# Reading a nanobody interface with carbonic anhydrase, swap by swap

The target is carbonic anhydrase from Mammaliicoccus, or possibly one domain of it: MNEEKNILILSDLNTHLENQLLKSLEFKPGKVMTINSYQAEISHAYGDVMRSIIIAIYQYNVHEIYIIGSSTYMHTIELPKSIVNNTEKIKTLDYLFHNCKPEFSSDNIVDWLNGENDIDKSLKASVNHISNHPLIPIGIKINGVKIKKNETEVVIEQTT

The starting binder is a nanobody (VHH): QVQLVESGGGMVQPGGSLRLSCAASGFTFSRYAMSWVRRAPGKGPEWVSVINSNGTRTSYADSVEGRFTISRDNAKNTLYLQMNSLKPEDTALYYCARTVYYFNEYYFDYWGQGTQVTVSS

Modelled complex:
Amino acid sequence: MNEEKNILILSDLNTHLENQLLKSLEFKPGKVMTINSYQAEISHAYGDVMRSIIIAIYQYNVHEIYIIGSSTYMHTIELPKSIVNNTEKIKTLDYLFHNCKPEFSSDNIVDWLNGENDIDKSLKASVNHISNHPLIPIGIKINGVKIKKNETEVVIEQTT
Amino acid sequence: QVQLVESGGGMVQPGGSLRLSCAASGFTFSRYAMSWVRRAPGKGPEWVSVINSNGTRTSYADSVEGRFTISRDNAKNTLYLQMNSLKPEDTALYYCARTVYYFNEYYFDYWGQGTQVTVSS
């Protein structure tokens, strides 16, 4: 192992906590890549976030992944009723919610968009999506972390 | 300090079976992927099998697929290799190794001392 170690960080859209994580790391990783998504969540095992993770592993030599847990305890997303109540506009989504389980585990638009409010459950689910994906090789390190003020807490540490 | 101690080797006739064990200490065993690696006389190391941290995913070298079974007991910090239908070609020093996936390859950052398996008539 004479190459620098590359890491991938999953972080929320708006918290910008990846800089605090990088300050808490004791070793000097090689390249640092970030995927920003709502709540740092992997909401779908076969979606675009997961696709990007797979590419980062195979094309960009990522061997270690950090997921920075995020909380949305402040509010639930609200959509205009003219959109939600228009059955013709949402019929494709409604079809997916009813017919494409477990890939679409949510039963309605609001639940699907909000994701998991419990930070610990969200971290565990995202780690499981990576760990159980058929294209993820055995041996990738995954860390679920919480960042409070100036402290980084590693709450999940495992290998795919 | 990371320690990996293999045991269970010995002499066996072709077609026989052996079960290897590896006792792990000095790290949180349940957080790491683990491998068996073997070194035959006069040869370099050959990866044999890998198991992920919770034991749900395994992979095997073609030469042992269907004959060997890797497993782990995280409560006992122990890694196992069940070897069935042993062949003279399986004669080697078998190592337990802590495993990382890096540059599309397996790397082993800690090794045990090894346990000898000898298959001969």

All structures and binding effects here are computed rather than measured, and may be mistaken. Residues are numbered sequentially along each chain, not by an antibody scheme.

The site centres on the target's loop from H133 to I140. Around it lie the target's helical residues I57, Y58, S131 and N132, its loop residues N61 and H63, and both ends of its chain. The binder meets this surface with its variable loops, CDR1, CDR2 and CDR3. Each candidate makes one or more swaps in the best design so far and is compared with it.

## N104D

What verdict would you give N104D? Unfavourable: predicted binding goes down. The binder's N104, in CDR3, only grazes target I57 and Y58, and with aspartate the binder has no reliable placement. A negative charge may be costly beside these largely nonpolar side chains.

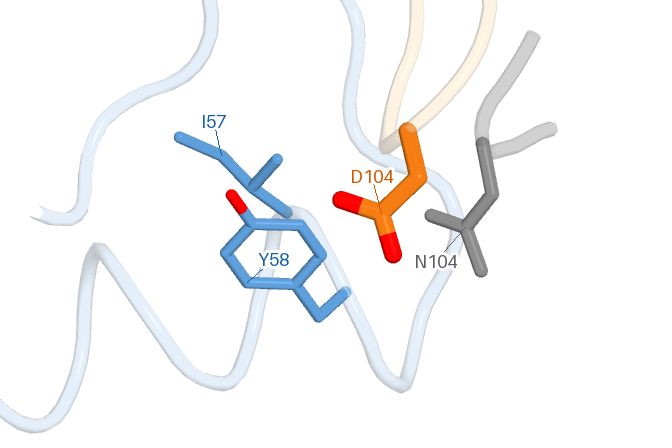
N104D is overlaid on the earlier pose near target I57 and Y58, with the old side chain gray, the new one orange and target residues blue. Only one of the repeated predictions is pictured each time, with dashes for its possible hydrogen bonds; a bond that most other predictions lack is treated as absent in the text.

## R57P, F103E and Y106R

How would you sum up R57P, F103E and Y106R together? Binding is predicted to be reduced. In CDR2, R57 hydrogen-bonds to the target backbone at S131, I136 and T160 and rests on I138. In CDR3, F103 lies against target E3 and N61, while Y106 brushes target I138.

Proline cannot donate arginine's hydrogen bonds, and glutamate may be repelled by target E3. The new pose is uncertain, however, and the swaps cannot be judged separately.

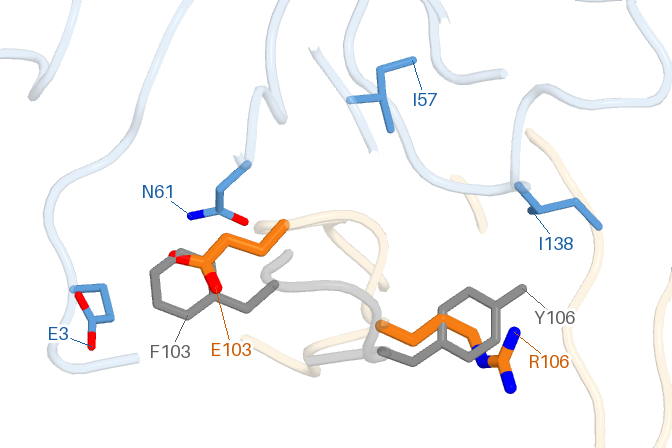
F103E and Y106R are overlaid on the earlier pose with target E3, I57, N61 and I138.

## R57N, S59G and Y101F

Gain, loss or no change from R57N, S59G and Y101F? A predicted loss. CDR2 gives up its long arginine and the serine that skims target I138. In CDR3, Y101, which lies on target P137, G139 and I140, loses its hydroxyl. No dependable pose emerges, and any of these swaps could contribute.

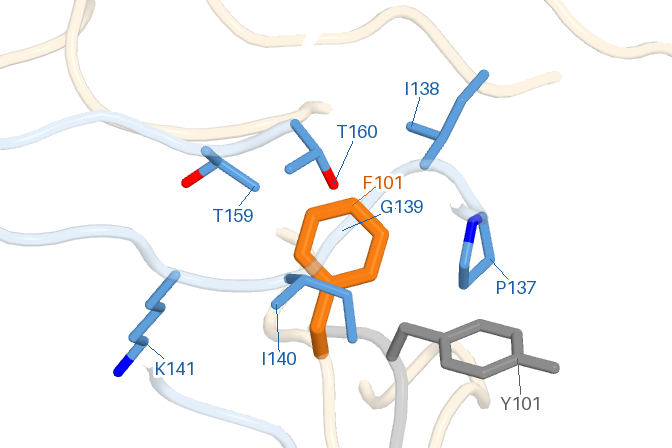
Y101F is overlaid on the earlier pose beside the target stretch from P137 to K141.

## R31G, R57Y and S59T

Should the combination of R31G, R57Y and S59T be avoided? Yes, modelled binding drops. R31 in CDR1 forms a salt bridge with target E157, which glycine cannot make. Tyrosine lacks R57's array of hydrogen-bond donors, and threonine adds a methyl group near target I138. Losing either arginine could matter, but the new contacts are too uncertain to say.

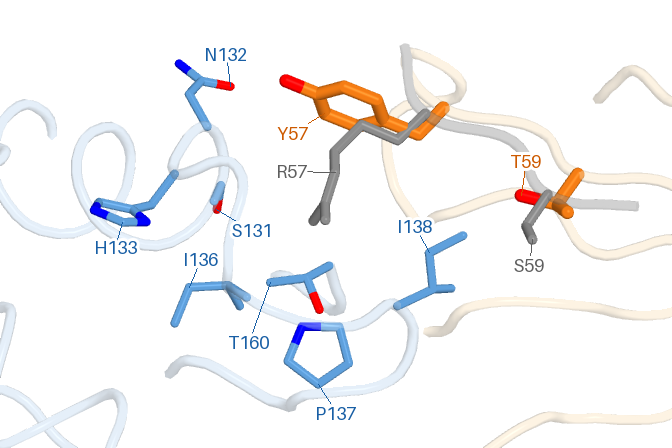
R57Y and S59T appear with target S131, N132, I136, I138 and T160.

## Y32F, R57I and Y102F

How would you judge Y32F, R57I and Y102F? Unfavourably, as computed binding falls. Y32 in CDR1 lightly touches target K141 and T159, and Y102 in CDR3 leans on target K5. Both keep their rings, whereas isoleucine removes all of R57's side-chain hydrogen bonding. That is the largest chemical change, though this candidate neither isolates it nor settles into a clear pose.

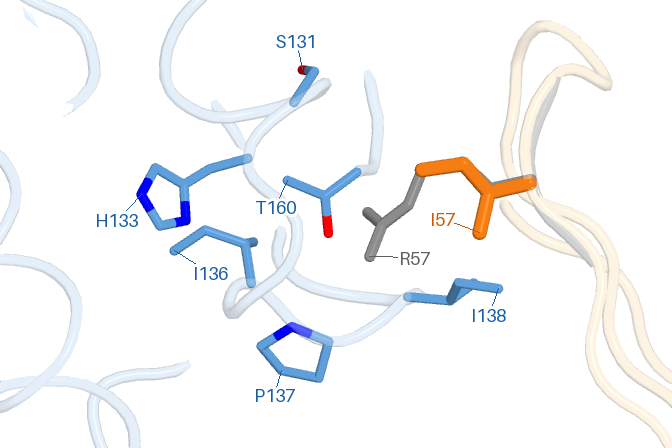
R57I is overlaid on the earlier pose near target S131, I136, I138 and T160.

## N52T

What does N52T do to binding? It is predicted to reduce it. N52 in CDR2 sits against target T160 and hydrogen-bonds to its backbone. Threonine is also polar, but it is shorter and branches close to the main chain. It may fail to reach the same partner, although its placement is unresolved.

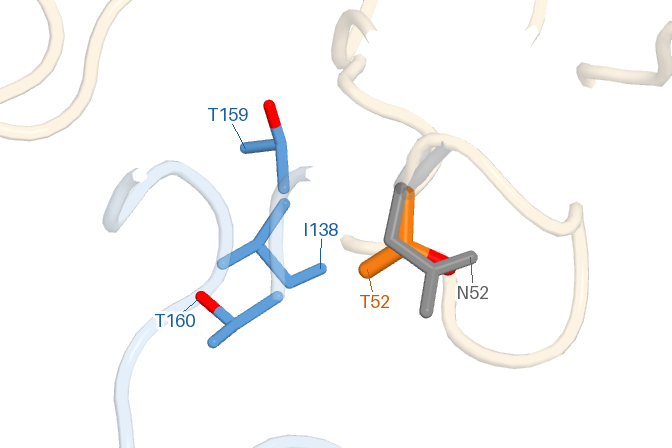
N52T is overlaid on the earlier pose with target I138, T159 and T160.

## R57N

Does R57N alone bring a gain, a loss or no change? A loss is predicted, so the starting design remains the best design so far. Arginine's flat, charged tip reaches the target backbone at S131, I136 and T160, while the residue also rests on target I138. With asparagine there is no trustworthy pose, which suggests that polarity is not enough without arginine's reach or charge.

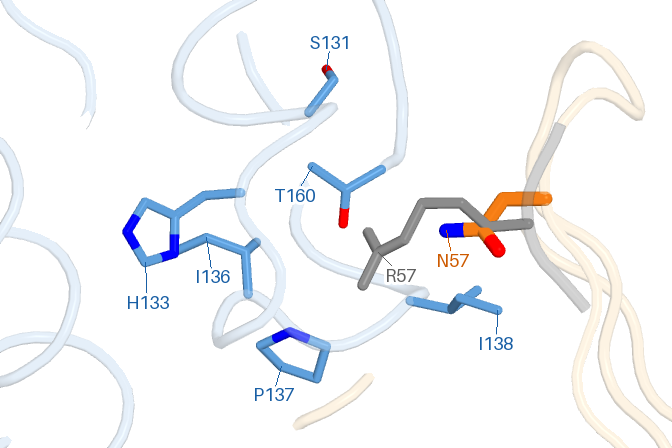
R57N appears with target S131, H133, I136, I138 and T160.

## Y101W

Should Y101W be avoided? No, it boosts predicted binding. Tryptophan keeps tyrosine's contacts with target P137, G139 and I140, and its main chain gains a hydrogen bond to that of G139. The larger ring plausibly seats CDR3 so that the backbones can pair. Although the binder's Y102 loses its contact with target K5, this candidate becomes the best design so far.

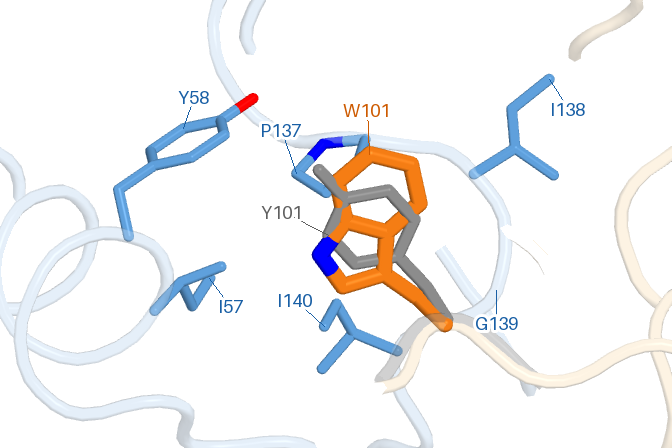
Y101W appears with target I57, Y58 and P137 through I140.

## S30N, Y32W and A33H

What is your verdict on S30N, Y32W and A33H? Strongly unfavourable: expected binding goes far down. Within CDR1, S30 has no lasting target contact, Y32 grazes target K141 and T159, and A33 fits against T159. All the replacements are larger, and the binder no longer has a convincing placement. Crowding near target T159 is a reasonable guess, with no single swap to blame.

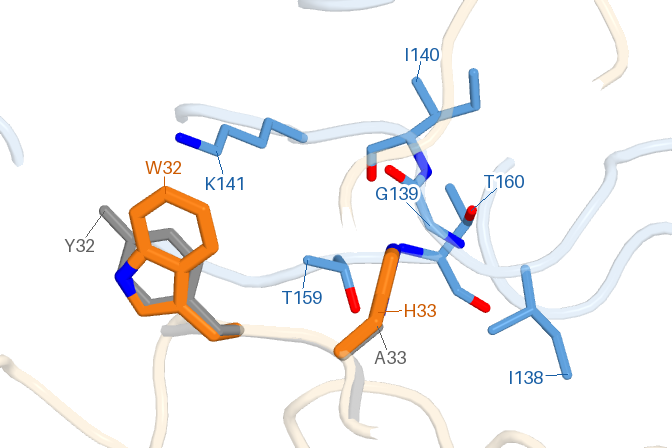
A33H and Y32W are overlaid on the earlier pose near target G139, K141 and T159.

## Y102F

How would you sum up Y102F? Predicted binding is essentially unaltered, and the swap is not kept. The binder's Y102 now touches target M1, E3 and H63 and hydrogen-bonds to the backbone of E4. Phenylalanine retains only the E3 and H63 contacts, so the hydroxyl seems to add little. A hydrogen bond may only just repay the cost of displacing water.

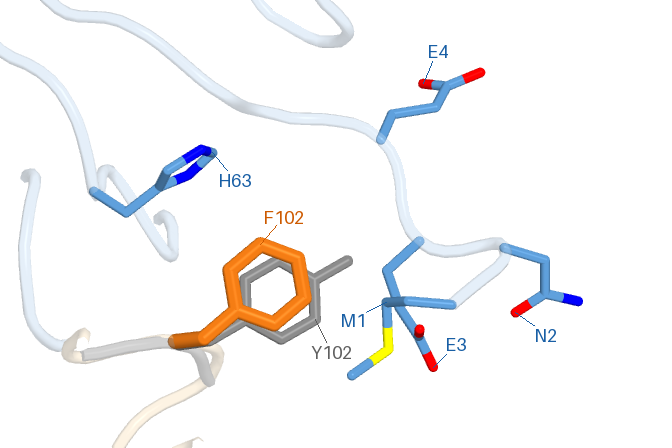
Y102F appears with target M1 through E4 and H63.

## W101N

Gain, loss or no change from W101N? A large predicted loss. The binder's W101 covers target P137, G139 and I140 and pairs with the backbone of G139. Asparagine has the same main-chain atoms, yet gives no reliable pose. The broad ring probably supplies the packing that holds that backbone in place.

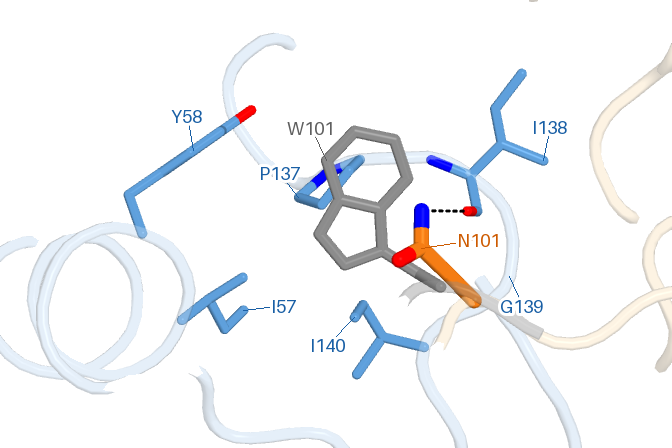
W101N appears with target I57, Y58 and P137 through I140.

## R57W

Is R57W a swap to avoid? Yes, computed binding drops sharply. The binder's R57 lies against target S131 and I138 while bonding to the backbone of S131, I136 and T160. Tryptophan leaves the pose undetermined. It offers ample surface, but its rigid ring and lone NH probably cannot replace arginine's flexible reach and spread of donors.

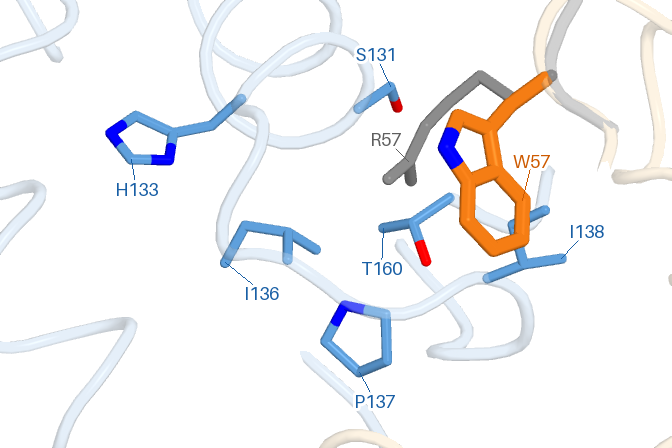
R57W is overlaid on the earlier pose near target S131, I136, I138 and T160.

## R57N with W101 present

What verdict would you give R57N now that the binder carries W101? Very unfavourable: predicted binding falls steeply. As before, a short amide replaces the side chain that reaches target S131, I136 and T160, and no clear pose results. Tryptophan in CDR3 apparently cannot make up for losing this CDR2 anchor.

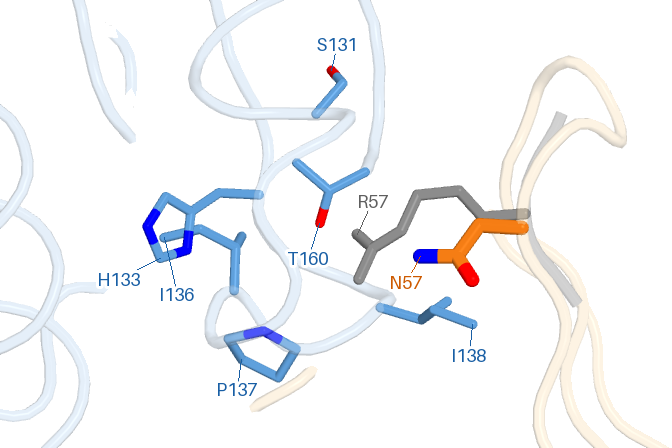
R57N is shown beside target S131, H133, I136, I138 and T160.

## S53T, R57I and V100P

What is the consequence of S53T, R57I and V100P? Greatly reduced binding is predicted. S53 in CDR2 nestles against target Q158 and T159 and hydrogen-bonds with the latter, while V100 in CDR3 touches target M1. Threonine may crowd its neighbours, proline may reshape CDR3, and isoleucine cannot make R57's bonds to the target backbone. The single swaps at R57 suggest that its loss could suffice, but the new contacts are unknown.

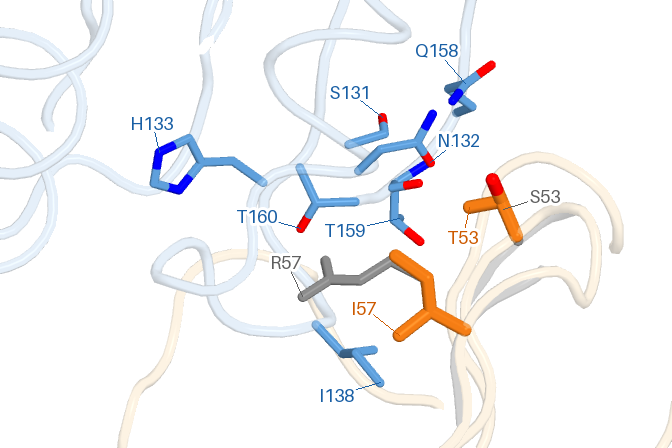
R57I and S53T are overlaid on the earlier pose with target S131, I138, Q158 and T159.

## Y107E

Would you expect a gain, a loss or no change from Y107E? The prediction is a gain. Y107 in CDR3 rests on target M1, whereas glutamate makes no persistent target contact, so the contacts do not explain the improvement. E107 joins W101 in the best design so far.

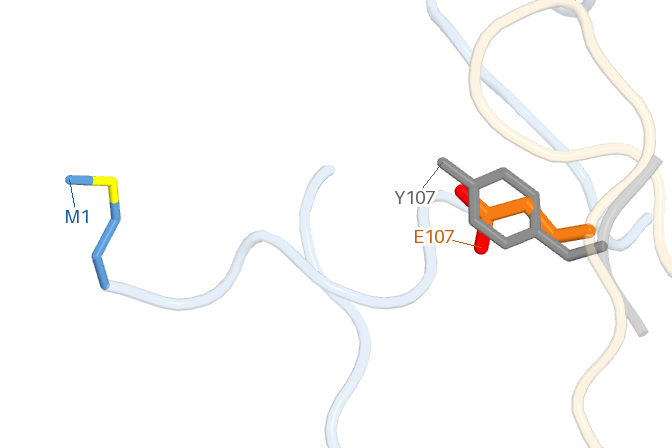
Y107E appears with target M1.

## S59E, Y102K and F103H

Should S59E, Y102K and F103H be avoided? No, together they raise predicted binding, and all are carried forward. In CDR2, E59 lies against target I138, which serine only skims. In CDR3, K102 keeps the contact with target H63 but gives up tyrosine's packing on E4 and its bonds to the E3 and E4 backbone. The binder's H103 stays on target N61 and adds a hydrogen bond to E4, which a phenylalanine ring cannot offer.

Elsewhere, the binder's R31 trades its salt bridge with target E157 for contact with Q158, and its Y32 gains a hydrogen bond to target K141. Its N52 stops resting on target T160 and bonds to the backbone of S131. The benefit may come from any swap or from this wider adjustment.

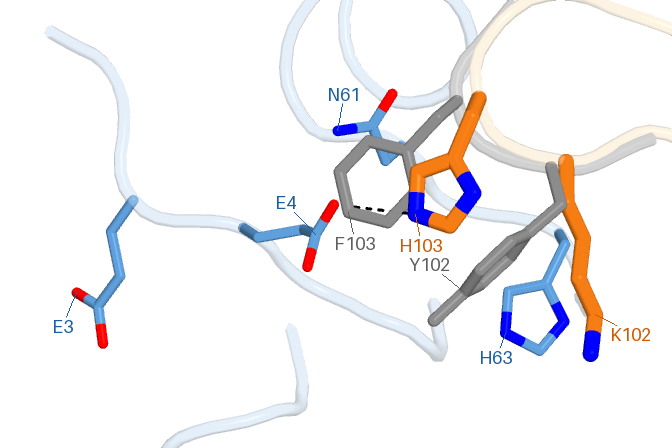
Y102K and F103H appear with target E3, E4, N61 and H63.

## T99P

What verdict does T99P deserve? Neutral: modelled binding is about flat, and the swap is not kept. Either residue at this CDR3 position only brushes target G139. The binder's R31, Y32 and A33 gain contacts with target T159, while its Y32, N52 and T56 lose hydrogen bonds to target K141, S131 and N132, respectively. These shifts may roughly cancel.

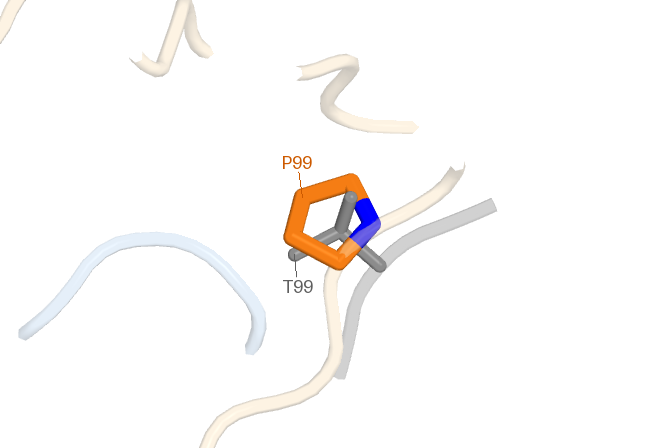
T99P is shown with no target residue close enough to draw.

## What this target wants from a binder

The best design overall carries S59E, Y101W, Y102K, F103H and Y107E: QVQLVESGGGMVQPGGSLRLSCAASGFTFSRYAMSWVRRAPGKGPEWVSVINSNGTRTEYADSVEGRFTISRDNAKNTLYLQMNSLKPEDTALYYCARTVWKHNEYEFDYWGQGTQVTVSS

It is predicted to bind far better than the start, with moderate confidence in the modelled interface.

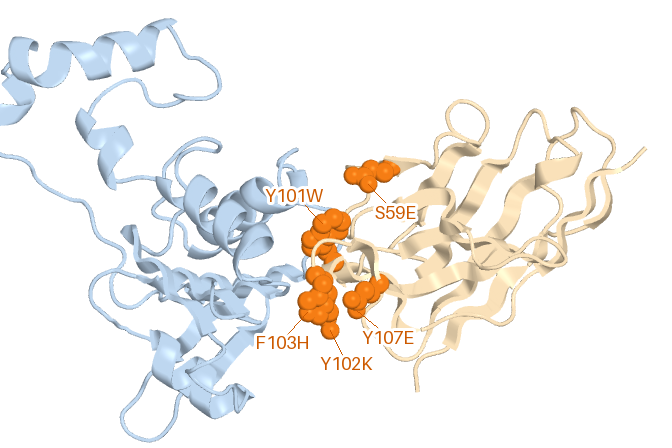
The whole final complex shows the target in pale blue and the binder in pale orange, with side chains that differ from the start as orange spheres.

The predictions favour a binder that grips the target loop around I138 through both backbone hydrogen bonds and nonpolar packing. At binder position 57 they favour arginine, which in the final design bonds to the backbone of target S131, H133 and I136. At position 101 they favour a large aromatic, with tryptophan ahead of tyrosine. It covers target Y58, P137, G139 and I140 and pairs with the G139 backbone. The binder's V50, N52, E59 and Y106 gather around target I138.

Around this core, the favoured side chains are mostly polar. The binder's Y32, N52, T56, H103 and N104 hydrogen-bond to target K141, S131, N132, E4 and Y58, respectively. Binder E59, K102 and H103 are supported only as a set, and glutamate is preferred to tyrosine at 107 for reasons that remain unclear.

The predictions argue against replacing the binder's R57, shrinking W101 to asparagine, putting threonine at 52 or aspartate at 104, and enlarging positions 30, 32 and 33 together.